The target is the large subunit of 3-isopropylmalate dehydratase from Pseudomonas, or possibly one domain of it.

Target sequence: MRSILAVLSLLALAGCSSVPSDEVQPVPEKRLLAYQQATAHSTQLTVERDTGFLGAGCFVAFSIDRQLVARIGASESASFHVPPGTHVVGIGIDEEGDGLCSKGYLRRELAVTLAAGETGRFRILSDNRIGYDIRQLD

Starting minibinder sequence: HHHHLLRSIREFLLRILIRIYEQIEEDYRRRGDDDDDEDNYKQQVNQLFIYWQMVNYIFDRLIELLQ

Modelled complex:
Amino acid sequence: MRSILAVLSLLALAGCSSVPSDEVQPVPEKRLLAYQQATAHSTQLTVERDTGFLGAGCFVAFSIDRQLVARIGASESASFHVPPGTHVVGIGIDEEGDGLCSKGYLRRELAVTLAAGETGRFRILSDNRIGYDIRQLD
Amino acid sequence: HHHHLLRSIREFLLRILIRIYEQIEEDYRRRGDDDDDEDNYKQQVNQLFIYWQMVNYIFDRLIELLQ
């Protein structure tokens, strides 16, 4: 037991922050759940998930206005067509995930206001201290 | 050769994480009567969630290095 705990502790000490991916792939259609059709007045919201050490083995649930709209893997991106105005974007646990991927408690949200024709850009990142986070890009 | 050993160690560590999760969940089910117990339970589960991801990532990288 003590040797197993020592090994697990050493693995935890090796943890680092994620980095932006050089080779971003689109989220496959089967994991895109809403807002994929443009309308006459829609704005665009894009999200890109970092690559790296933490989180590579799990998808992250991505929500718009607390509706699940995608399950996003490391080094993946997606675009969504939403009405202009204020939206709440968020990340959460992948409820359909394997093993403990579905068992954590993650909820990070932020508000964004988008004018007609504007694109909101977001980044999903992780590090070993805060877990997952979502941030708006300029 | 090395792939077999590393996969066995990864599976062993993942099983330990699942057993710890089951124990934490059972302890909360038996005791989780107030907000402090719920917050502690959530913190423990999130720690295991992080370790689950770390184990899979690290061992997948190690297996690739030994190819």

The structures and binding effects described here may be plausible, but all are computed and none is measured.

## Candidate 1: D34→G and K42→H

The binder's D34 lies in a loop with no lasting target contact, while K42, in its second helix, rests against the target's Y105. The candidate ranks lower than the starting design, which remains the current lead. Its placement on the target is uncertain, and either substitution could be responsible.

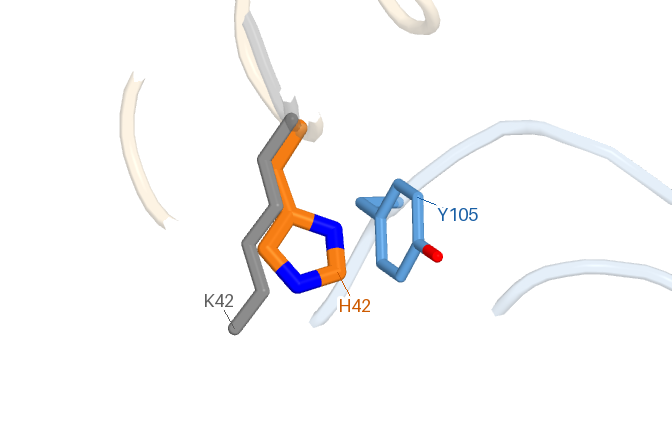
K42→H beside target Y105, with the variant laid onto the earlier pose, the old side chain gray, the new one orange and the target blue. The close-ups each come from a single predicted structure, whose polar contacts are dashed; a bond that most other predictions lack is treated as absent in the text.

## Candidate 2: I24→V

I24, in the binder's first helix, makes no regular contact with the target. With valine there, predicted affinity is higher, and this becomes the current lead. The smaller side chain also stays clear of the target, so contacts do not explain the gain.

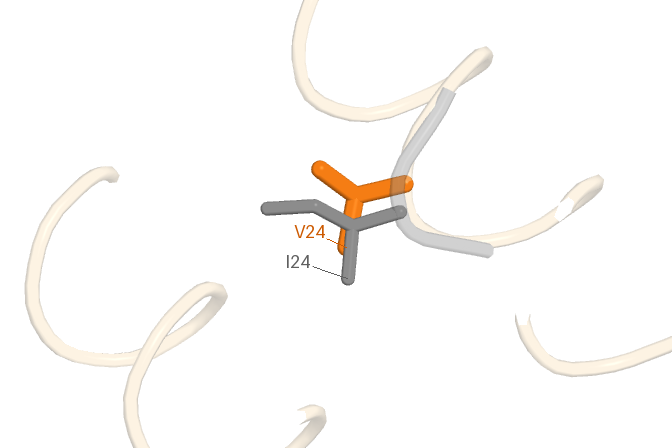
I24→V, with no target residue close enough to show.

## Candidate 3: W52→Y

W52, in the binder's second helix, lies against the target's G99 and L100. The candidate ranks about level with the current lead and is not kept. Tyrosine preserves those contacts and adds target C58 and C101, suggesting that either aromatic ring can cover this patch.

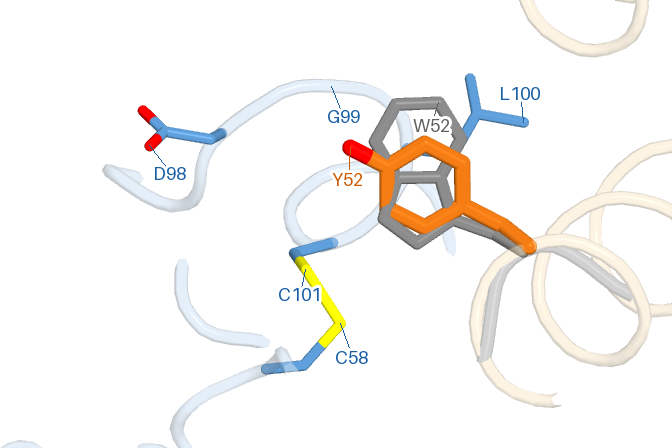
W52→Y among target C58, D98, G99, L100 and C101.

## Candidate 4: L48→F

The binder's L48, in the second helix, only grazes target L100. Phenylalanine is predicted to impair binding severely and is rejected. The complex cannot be modelled reliably, but the larger, rigid ring may crowd the interface or the binder's own helices.

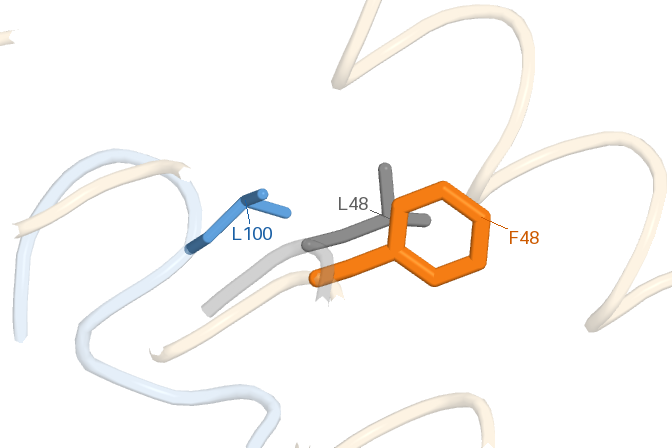
L48→F near target L100.

## Candidate 5: I18→N and D60→N

In the binder, I18 of the first helix leans on target L100, and D60 of the second brushes target A56. Predicted affinity is essentially unchanged, and the current lead stays. N18 only skims L100 and N60 has no consistent partner, while binder I50 gains contact with target L54. Neither original contact appears essential, though offsetting effects are possible.

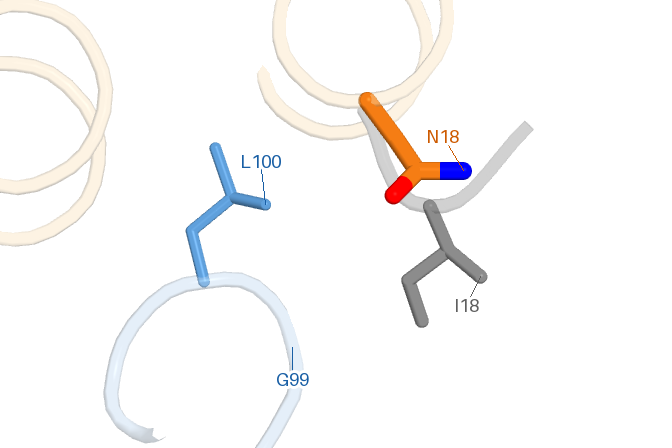
I18→N near target G99 and L100.

## Candidate 6: K42→L

Leucine replaces the binder lysine that rests on target Y105. The candidate comes out far behind in the prediction, with no dependable pose, and is dropped. Lysine can lay its flexible chain along an aromatic ring while keeping its charge in water, a combination that the shorter, branched leucine cannot offer.

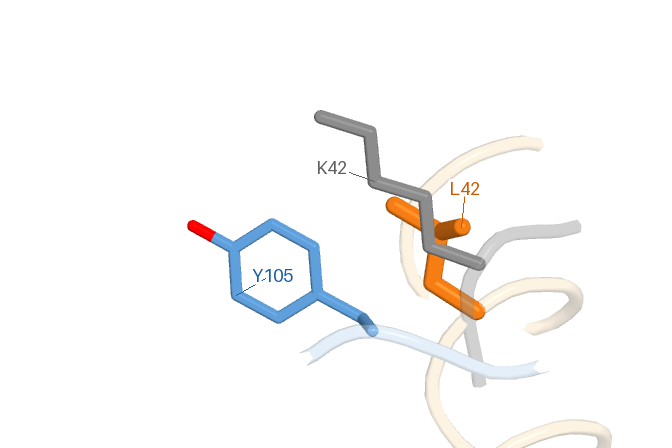
K42→L beside target Y105.

## Candidate 7: N46→R

N46, in the binder's second helix, touches target Y105 and hydrogen-bonds to its backbone. Predicted affinity is much lower with arginine, so asparagine stays. No convincing placement emerges. A backbone hydrogen bond demands the right reach, and arginine is probably too long to reproduce this one.

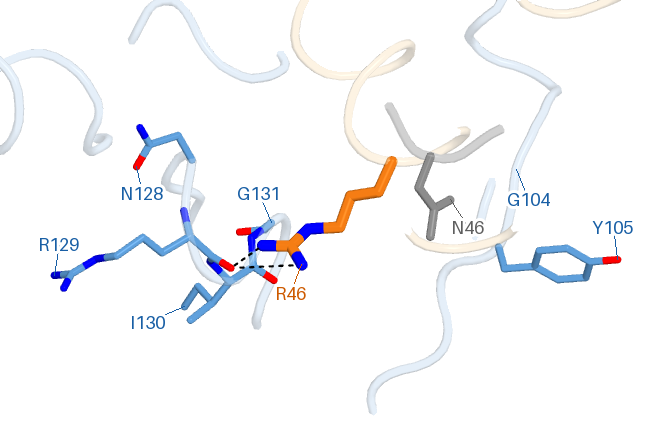
N46→R near target G104, Y105 and N128 to G131.

## Candidate 8: L48→V

Valine takes the place of binder L48, which lightly touches target L100. The candidate ranks far worse and is set aside, its pose unresolved. Since both a larger and a smaller hydrophobic residue fare badly, leucine's particular shape seems to matter, perhaps by supporting the helix that faces the target.

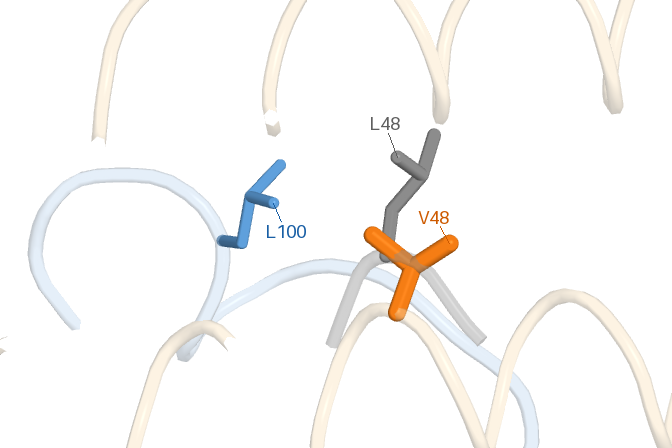
L48→V near target L100.

## Candidate 9: L48→Q, Q53→V and D60→E

The binder's L48 and D60 graze target L100 and A56 respectively, while its Q53 sits against target L54 and C58. Together the substitutions are predicted to impair binding sharply, and none is kept. The pose is uncertain. Losing L48 could be enough, given the earlier results, but the three effects cannot be separated.

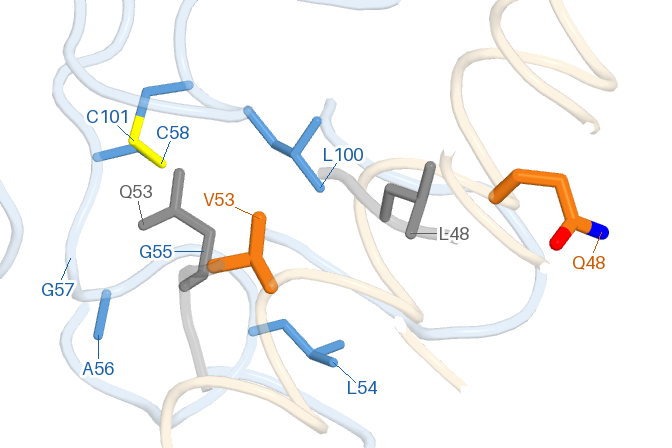
Q53→V and L48→Q near target L54 to C58, L100 and C101.

## Candidate 10: K42→R and F49→G

Binder K42 contacts target Y105, and binder F49, in the second helix, nestles among target I93, C101, G104 and Y132. The candidate ranks lower, leaving the current lead in place. It has no trustworthy pose. Glycine would empty the site and loosen the helix, a plausible cause, although arginine may also contribute.

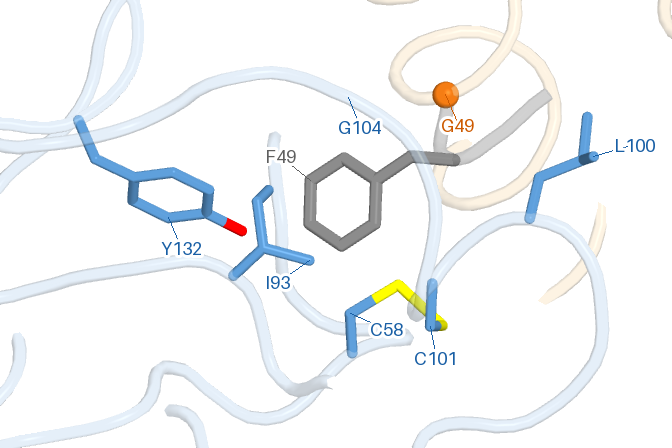
F49→G among target C58, I93, L100, C101, G104 and Y132.

## Candidate 11: Y41→L

Y41, in the binder's second helix, lies against target Y105. With leucine, the design comes out behind in the prediction and is discarded. Its position on the target is unsettled, so whether the loss reflects the missing ring or leucine's own fit is unclear.

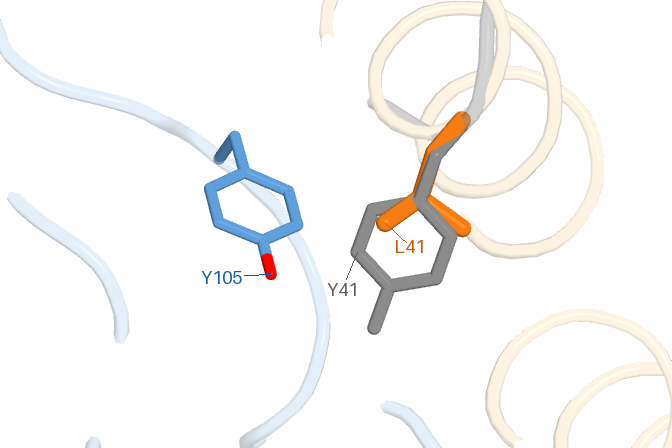
Y41→L beside target Y105, with the variant laid onto the earlier pose.

## Candidate 12: F49→H

Histidine replaces the binder phenylalanine that contacts target I93, C101, G104 and Y132. Predicted affinity is much higher, making this the current lead.

H49 fits against target C58, C101 and Y132, and hydrogen-bonds to Y132 and to the backbone of L100 and K103. The likely advantage is that its ring still fills the site while satisfying polar groups that phenylalanine cannot. Elsewhere, binder I20 meets target M1, and binder Y51 touches target L5 and hydrogen-bonds to S9.

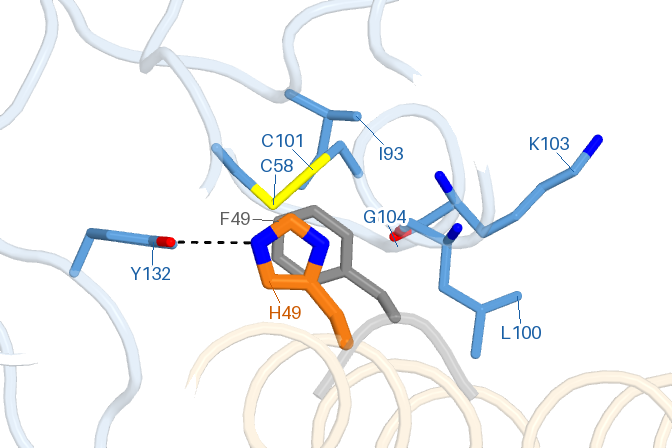
F49→H among target C58, I93, L100, C101, K103, G104 and Y132.

## Candidate 13: Y41→I

Isoleucine replaces binder Y41, the neighbor of target Y105. The prediction shows no real change, and the current lead keeps its tyrosine. I41 loses the Y105 contact, but binder N46 and H49 reach target L106, and H49 also meets I93. The ring thus seems dispensable here. Leucine was tried before H49 arrived, so the differing outcomes could reflect either side-chain shape or a better-anchored interface.

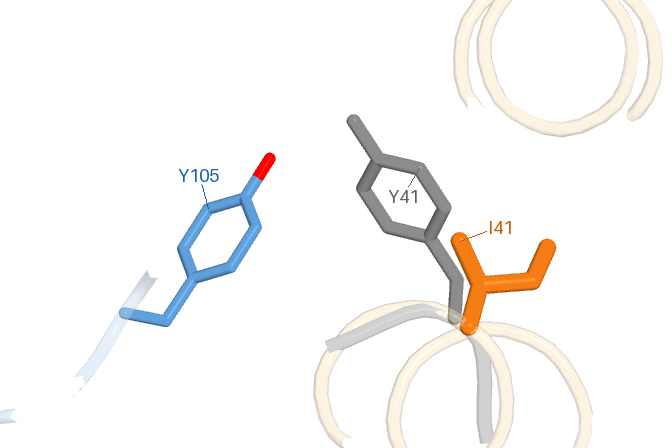
Y41→I beside target Y105.

## Candidate 14: H49→F, W52→Y and I63→L

Binder H49 holds the hydrogen bonds to target L100, K103 and Y132, binder W52 covers target G99 and L100, and binder I63 has no regular partner. The candidate ranks far lower and is not adopted.

F49 contacts target I93, C101 and Y132 without hydrogen bonding, Y52 adds C58 and C101, and L63 stays off the target. Binder I50 gains target L54, while the contacts with target M1, L5 and S9 vanish. Reversing the favorable F49→H substitution is the likeliest cause, as W52→Y alone was neutral.

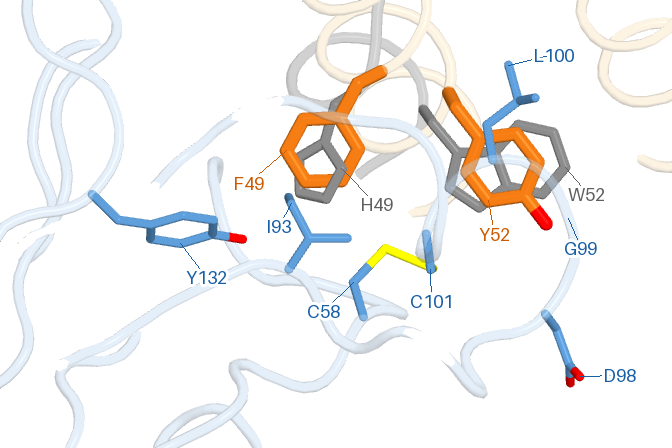
H49→F and W52→Y near target C58, I93, D98 to C101 and Y132.

## Candidate 15: H49→E and M54→I

Binder H49 is hydrogen-bonded within the site formed by target L100, K103 and Y132, and binder M54, further along the helix, touches target A12 and F53. The pair is predicted to impair binding greatly and is rejected.

E49 only brushes the site and makes none of histidine's hydrogen bonds. I54 retains the methionine's partners and adds target L11, while contacts with target M1 and L5 are lost. Glutamate is the stronger suspect, since it lacks a ring and, when charged, cannot donate hydrogen bonds to backbone carbonyls.

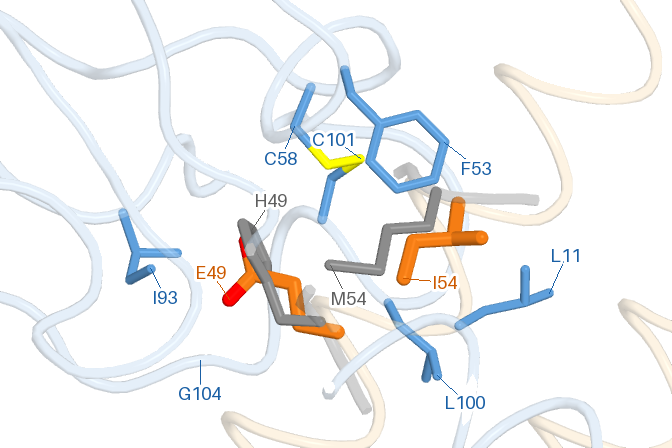
H49→E and M54→I near target L11, F53, C58, I93, L100, C101 and G104.

## Candidate 16: I50→M and W52→Y

In the binder's second helix, I50 skims target N128 and G131, and W52 rests on target G99 and L100. The candidate comes out ahead in the prediction and becomes the current lead.

The pose shifts. M50 settles against target L54 and Y132, and Y52 spans target D98 to C101. Binder Q53 now touches target G57 and hydrogen-bonds to the backbone of A56 and G57. The contacts with target M1, L5 and S9 disappear, so they seem unnecessary. Methionine's flexible reach may drive the gain, since W52→Y was neutral in an earlier design, but the two could act together.

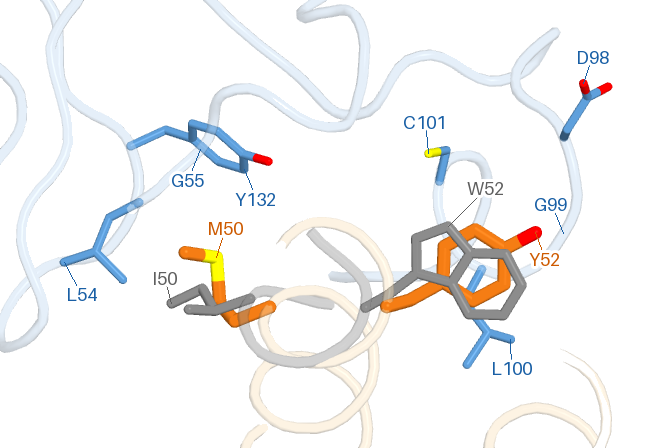
W52→Y and I50→M near target L54, G55, D98 to C101 and Y132.

## Candidate 17: F12→E, L14→Q and L65→A

The binder's F12 and L14, in the first helix, and L65, in the second, all lack lasting target contacts. Predicted affinity is higher, and all three substitutions are kept. The new residues also stay off the target, so contacts offer no explanation. Removing hydrophobic bulk may favor the binder's fold or orientation, but no single substitution can be credited.

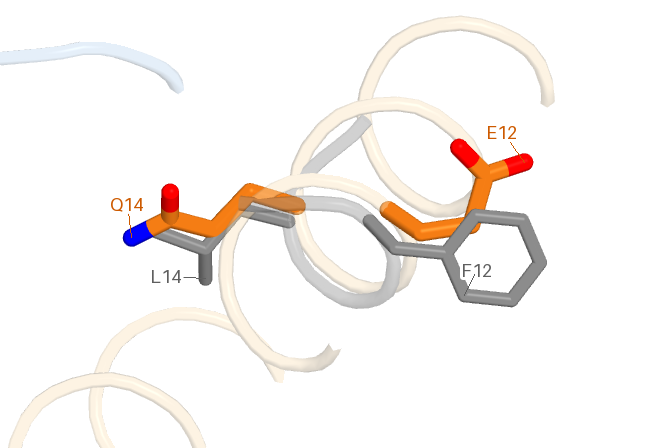
F12→E and L14→Q, with no target residue close enough to show.

## The final design

Candidate 17 is the best overall and ranks far higher than the start, with a confidently predicted interface. It carries F12→E, L14→Q, I24→V, F49→H, I50→M, W52→Y and L65→A.

Final sequence: HHHHLLRSIREELQRILIRIYEQVEEDYRRRGDDDDDEDNYKQQVNQLHMYYQMVNYIFDRLIEALQ

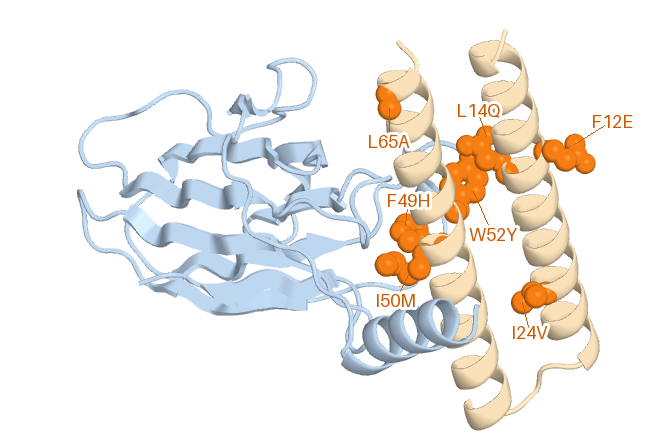
The final complex, with the target pale blue, the binder pale orange and side chains that differ from the start as orange spheres.

## What this target wants from a binder

The predictions favor a helix that pairs close packing with hydrogen bonds to the target's exposed loop backbone. The clearest preference is histidine at binder position 49, a polar ring that engages target L100, K103 and Y132. Phenylalanine ranks far below it, and designs carrying glycine or glutamate there also fare poorly.

Around target Y105, the predictions favor binder K42 and the short hydrogen-bonding N46, with V45 alongside and position 41 less decisive. Target L100 is covered by binder I18, Y21 and an aromatic residue at 52. Along the target's G52 to C58 loop, binder M50, M54, Y57 and I58 supply hydrophobic contact, while Q53 and N56 hydrogen-bond to the backbone. Several of these were never varied alone, so their roles rest mainly on the modelled structure.

The substitutions to avoid are leucine at 42, arginine at 46 and any of those tried at L48, which appears important despite its slight contact with the target. Away from the interface, the predictions favor smaller or more polar residues at binder positions 12, 14 and 65, taken together, and valine at 24.